A nanobody against the FtsH protease of Calothrix

The binder covers a small sheet of beta strands on its target, along with the neighboring loops and a proline-rich tail. This surface mixes hydrophobic side chains with charges of both signs. The target is a segment of the ATP-dependent metalloprotease FtsH from Calothrix sp. PCC 6303.

Target sequence: MQRLLTIIILLTLSGCIQKPVMPRETWEYGRFVQEVKNGKVEKVSLTSDRTTAIVKVKQDPDLKEVSLIQDPNLINILSQNEVDLSILPPSDR

Starting nanobody: QVQLVESGGGLVQVGGSLRLSCVVSGSIFSGAIVGWYRQAPGKRREMVADIFADGDTIYAGSVKGRFTISRDNAKKTSYLQMNNVKPEDTGVYYCRLIGESSYWGQGTQVTVSS

Every structure and outcome here is a computer prediction, with no laboratory measurement behind it. Residues are numbered sequentially, not by an antibody scheme. Each mutant is built on and compared with the reference, the best design so far, and all replacements are in the binder.

I58L changes a CDR2 isoleucine that rests against the target's Lys56, Pro61 and Leu63. Computed binding goes down. Leucine reaches the same residues, so the contacts do not explain the loss, though its different branching may fit less well.

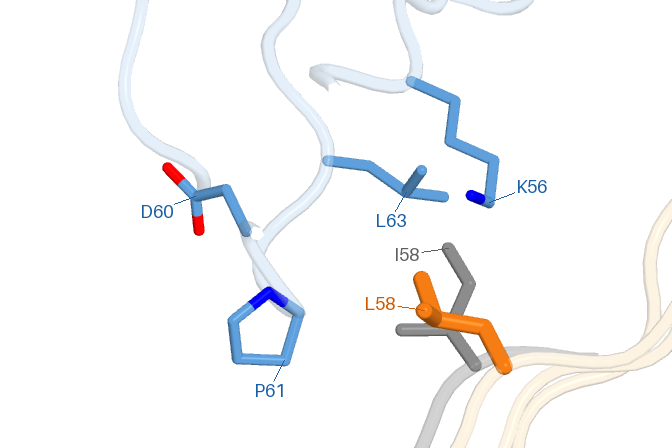
I58L beside target Lys56, Pro61 and Leu63, with the old side chain gray, the new one orange and the target's residues blue. Here and below, any dashes link polar atoms that lie close in one sampled model; the text counts only contacts that most of the models share.

The next mutant combines D54W, D56E and Y103H. Both CDR2 aspartates form salt bridges with the target's Lys43, while Tyr103 in CDR3 lies against target Ser91 and hydrogen-bonds to Asp92. Computed binding drops sharply, and no reliable pose emerges. Disturbing the acidic pair is a plausible cause, but the replacements cannot be judged separately.

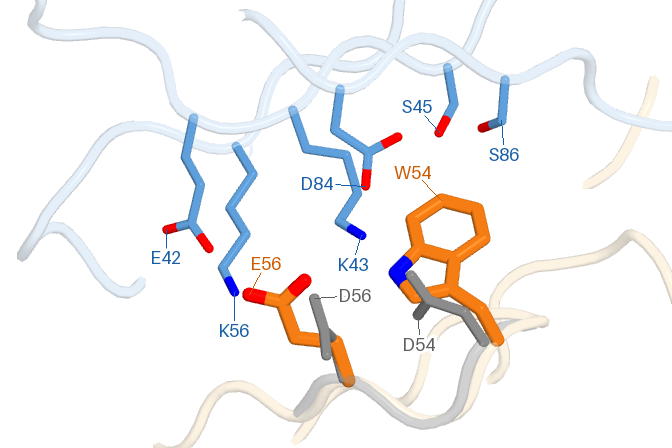
D54W and D56E, overlaid on the reference pose, near target Glu42, Lys43, Lys56 and Asp84.

S27Y, I33G and Y103R come together. In CDR1, Ser27 hydrogen-bonds to the backbone of target Ser91, and Ile33 sits against target Ile54 and Leu88; Tyr103 holds the tail as before. The set is predicted to weaken binding greatly, leaving the nanobody's position uncertain. Glycine cannot cover a hydrophobic patch as isoleucine does, which may be part of the reason.

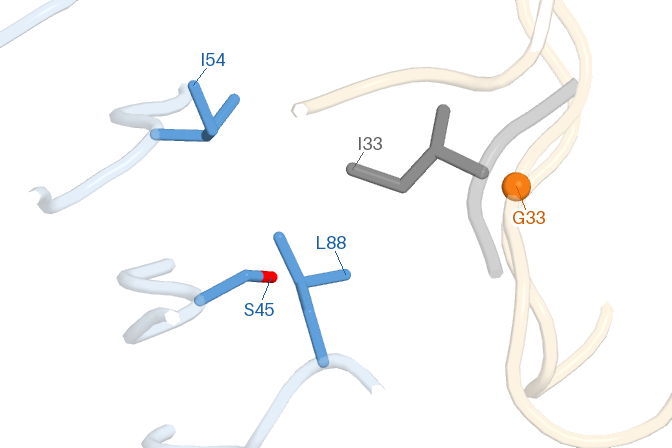
I33G, overlaid on the reference pose, with target Ser45, Ile54 and Leu88.

I28V, I33L and I58N alter residues that meet, respectively, the target's Pro89, its Ile54 and Leu88, and its patch around Pro61. Computed binding stays about level, but the nanobody sits differently. Leu33 now meets target Ile75 and Ile87, Asn58 meets target Pro72, and Val28 has no consistent partner. This says little about what the original site tolerates, and the reference stays.

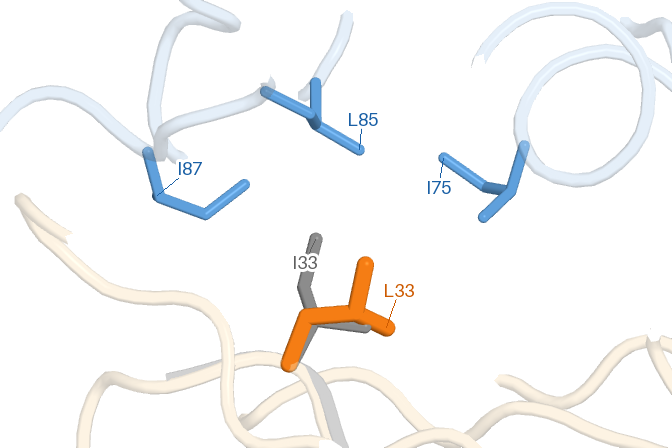
I33L near target Ile75, Leu85 and Ile87, with the old binder overlaid on the new pose.

Another mutant carries I28W, D50M and Y103N. Ile28 and Tyr103 both hold the target's tail, while Asp50 in CDR2 only grazes target Leu63. Computed binding goes far down, with no dependable pose. Added bulk or the loss of the tyrosine ring could each be responsible.

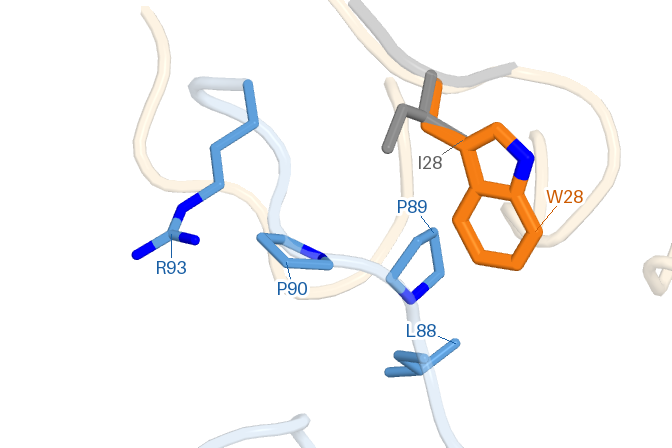
I28W, overlaid on the reference pose, beside target Leu88, Pro89, Pro90 and Arg93.

D50W changes just that aspartate at the edge of target Leu63. It is predicted to weaken binding severely, and the model cannot place the nanobody with confidence. A lightly touching residue need not have space around it, and tryptophan may be too large here.

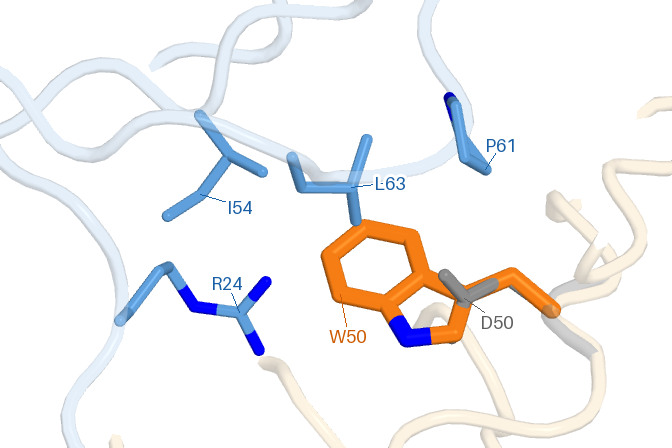
D50W, overlaid on the reference pose, among target Arg24, Ile54, Pro61 and Leu63.

E100L replaces a well-connected CDR3 residue. Glu100 hydrogen-bonds to target Ser48, lies against Pro90 and the like-charged Asp49, and uses its backbone to bond with Pro89 and Ser91. Computed binding falls steeply, and no convincing pose remains. Leucine removes the charge clash but has no side-chain hydrogen bonds to offer, which this polar spot probably needs.

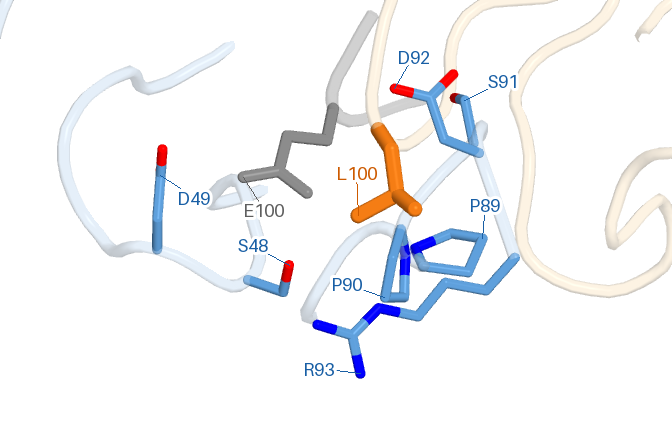
E100L, overlaid on the reference pose, near target Ser48, Asp49, Pro89 and Pro90.

I33D, F52K and S101K follow as a group. Ile33 covers target Ile54 and Leu88, Phe52 leans on target Lys43, Lys56 and Leu63, and the backbone of Ser101 bonds to target Ser91. The result is a large fall in computed binding, without a trustworthy pose. An acid on a hydrophobic patch and a lysine among lysines both look costly, though neither is tested alone.

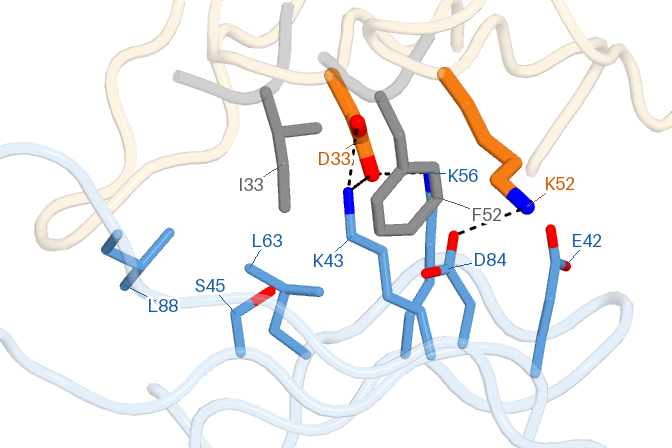
F52K and I33D with target Lys43, Lys56, Leu63 and Leu88.

E100Q returns to the glutamate that bonds to target Ser48 and sits close to Asp49. This replacement is predicted to strengthen binding. Gln100 keeps the bonds to target Ser48 and the Pro89 backbone, loses the one to Ser91, touches Thr47 and now hydrogen-bonds to Asp49. The amide seems to turn a repulsive neighbor into a partner while keeping the polarity that leucine lacks. This mutant becomes the reference.

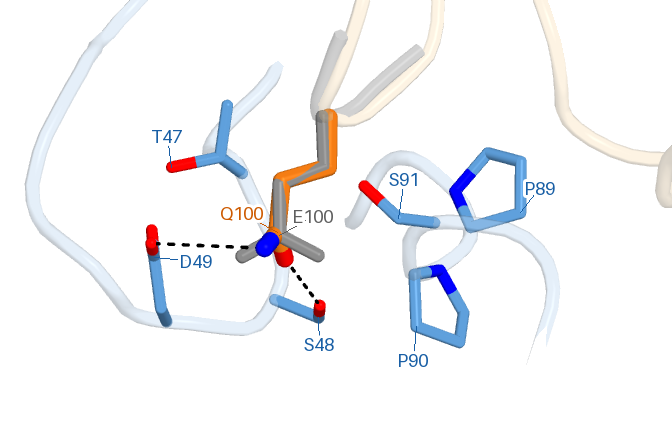
E100Q beside target Thr47, Ser48, Asp49 and Pro89.

T57S trims a methyl group from a CDR2 threonine that just brushes target Lys56. Computed binding holds steady. Serine is equally peripheral, so the methyl apparently adds little, and the reference keeps threonine.

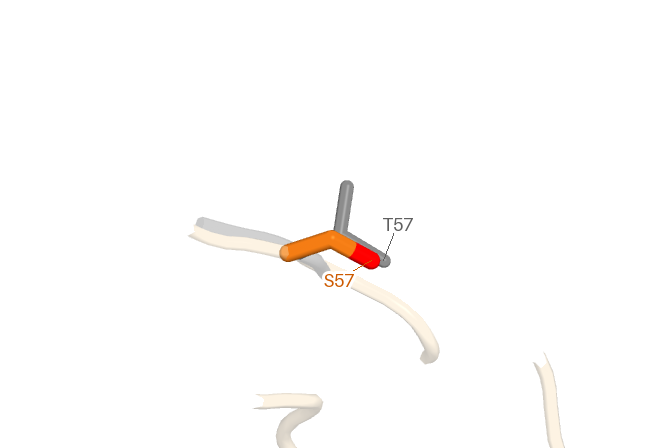
T57S, with no target residue close enough to be drawn.

G31K, R96F and G99E change two glycines that skim the target around Leu88 and Pro89, and an arginine near the like-charged target Arg24. Together they are predicted to weaken binding. Lys31 and Glu99 both reach target Pro89, while Phe96 finds no lasting contact. Despite new hydrogen bonds elsewhere, the binder's Ile28 and Ala32 lose their hold on the tail prolines, suggesting that the added side chains displace them.

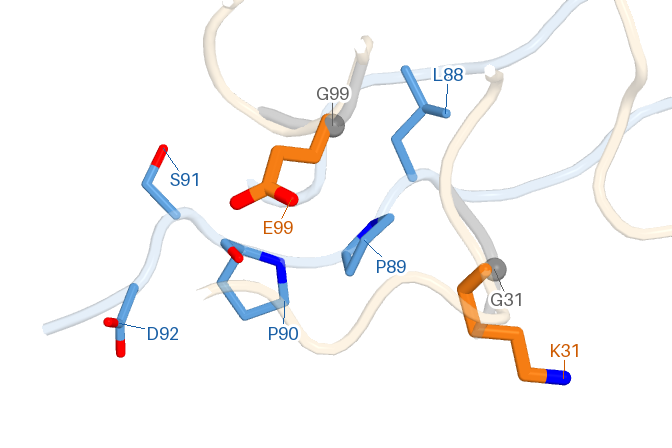
G31K and G99E along the target's tail from Leu88 to Asp92.

D50R reverses the charge of the aspartate that lightly touches target Pro61 and Leu63. Computed binding goes down a long way, and the pose becomes unreliable. As with tryptophan, size may be the trouble, and the target's nearby Arg24 could also repel the new charge.

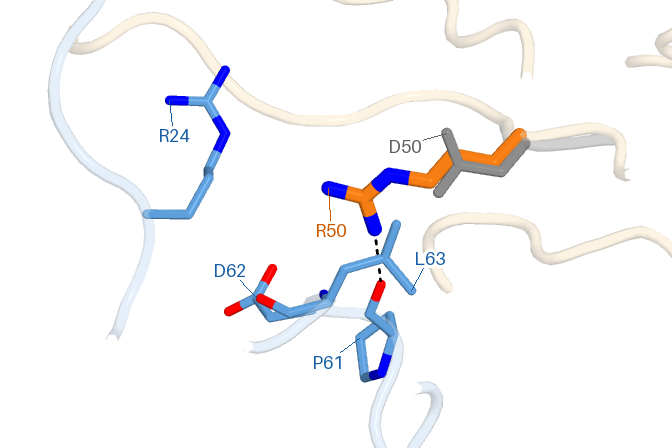
D50R near target Arg24, Pro61, Asp62 and Leu63.

G99R puts a long, charged side chain on the CDR3 glycine that skims target Thr47, Leu88 and Pro89. It is predicted to weaken binding drastically, with no clear pose. Arginine's broad, charged tip may be hard to accommodate against this largely nonpolar stretch.

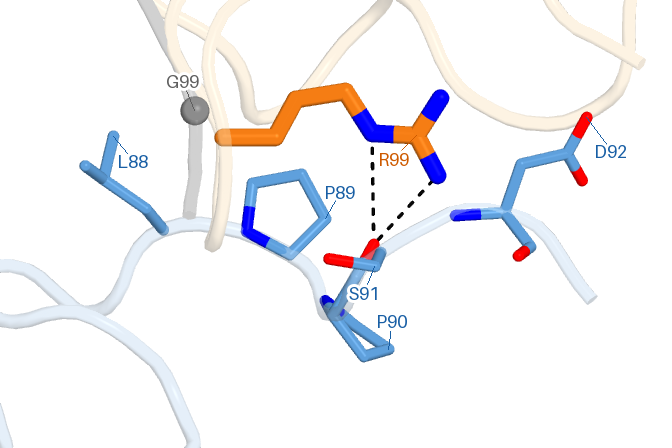
G99R beside target Leu88, Pro89 and Pro90.

S102Y enlarges a CDR3 serine that has no regular contact with the target. Computed binding goes up. Tyr102 lies against target Arg24, and the binder's Arg96 is no longer close to that like charge. Aromatic rings pair well with arginine, so new packing and reduced repulsion may both help. The reference now carries Gln100 and Tyr102.

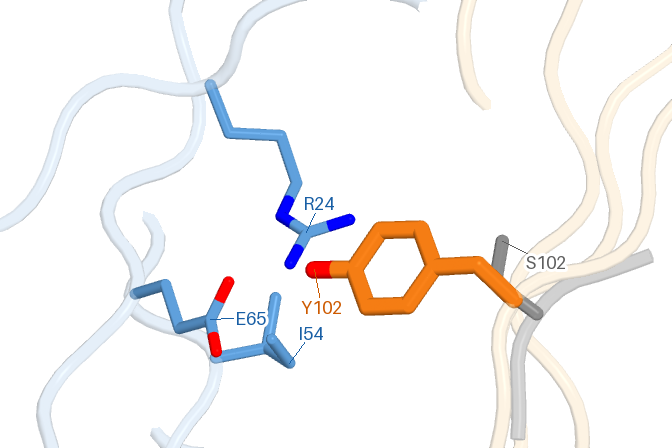
S102Y with target Arg24, Ile54 and Glu65.

G99M revisits the glycine next to target Leu88 and Pro89. Computed binding is essentially unchanged. Met99 settles against target Pro89 and binder Ser101 gains bonds to target Ser91, but Ala32 and Tyr102 lose their partners. Gains and losses appear to cancel, which also suggests that length alone is not arginine's problem here. The replacement is not kept.

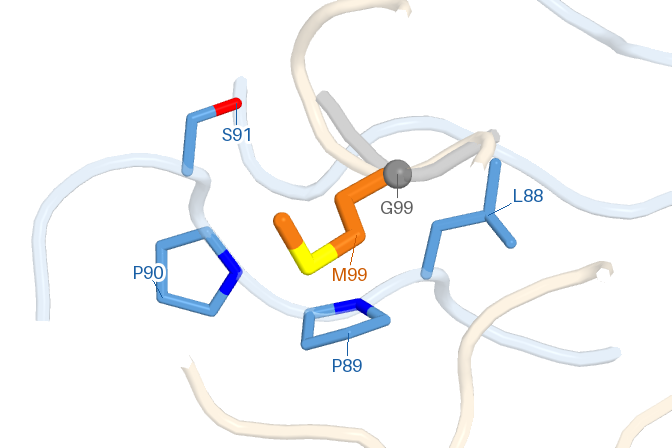
G99M beside target Leu88, Pro89, Pro90 and Ser91.

I28Y, G99S and S101H all face the target's tail, where Ile28 rests on Pro89, Gly99 skims it, and Ser101 grazes Ser91. Computed binding rises. Tyr28 stretches across target Pro89, Pro90, Asp92 and Arg93, Ser99 meets Pro89, and His101 stays marginal. The binder's Ser27 and Tyr103 also regain contact with target Ser91. A ring lying along prolines is an appealing explanation, but the credit belongs to the set, which enters the reference whole.

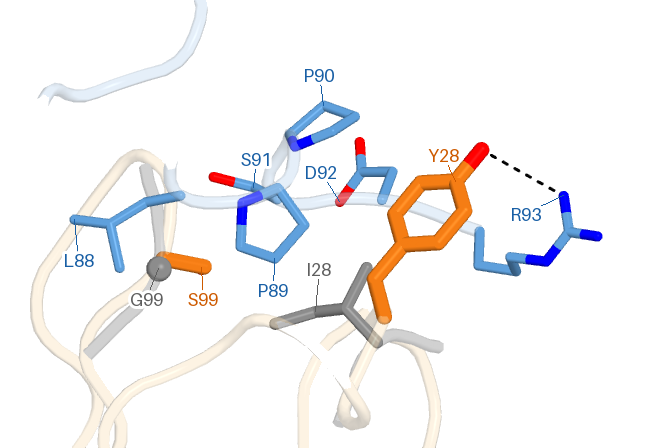
I28Y and G99S along the target's tail from Leu88 to Arg93.

G26H, S27H and A53S change a glycine that brushes the tail's end, the serine bonded to the backbone of target Ser91, and an alanine with no steady partner. Computed binding barely moves. Both histidines reach target Asp92 and Ser53 stays unengaged, while Tyr28 loses target Arg93 and Tyr103 no longer lies against target Ser91. This looks like an even trade, and the reference stands.

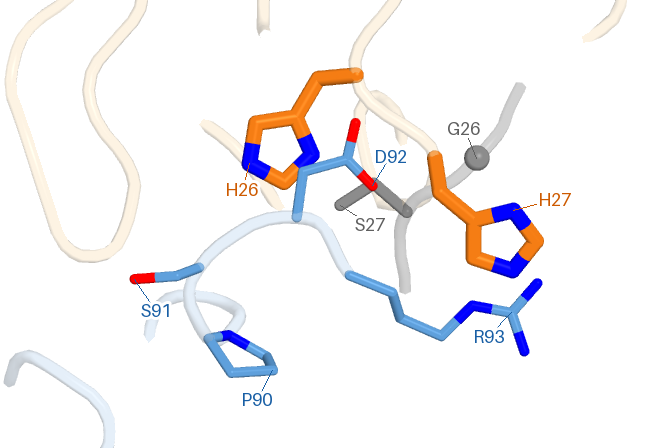
G26H and S27H near target Pro90, Ser91, Asp92 and Arg93.

The best design overall carries I28Y, G99S, E100Q, S101H and S102Y. It is predicted to bind far better than the starting nanobody, with a confidently modelled interface in which Tyr102 also reaches target Ile54 and hydrogen-bonds to Glu65.

Final nanobody: QVQLVESGGGLVQVGGSLRLSCVVSGSYFSGAIVGWYRQAPGKRREMVADIFADGDTIYAGSVKGRFTISRDNAKKTSYLQMNNVKPEDTGVYYCRLISQHYYWGQGTQVTVSS

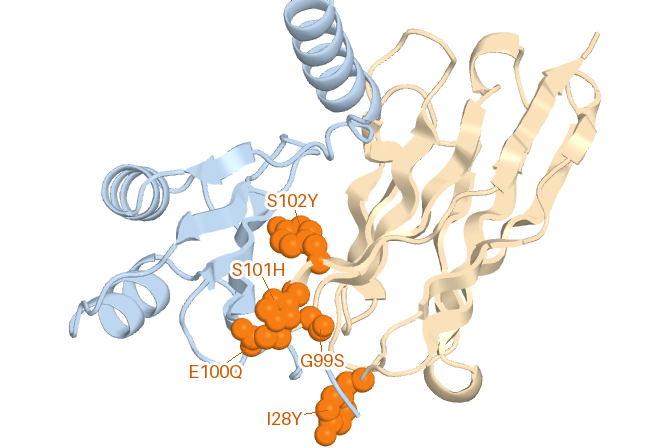
The whole final complex, with the target pale blue, the binder pale orange and the side chains that differ from the start as orange spheres.

For this target, the predictions favor a neutral hydrogen-bonding side chain at binder position 100, facing target Ser48 and Asp49, and tyrosine at 102 against target Arg24. Along the proline-rich tail they favor tyrosine at 28 with serine at 99 and histidine at 101, supported only as a group. Isoleucine is preferred to leucine at 58. The modelled interface also rests on the binder's Ile33 over target Ile54 and Leu88, Phe52 against the target's lysines, Asp54 and Asp56 paired with target Lys43, and Tyr103 on target Ser91, although none of these is changed alone. The predictions argue against tryptophan or arginine at 50, arginine at 99 and leucine at 100, and against new contacts that come at the cost of the existing hold on the tail.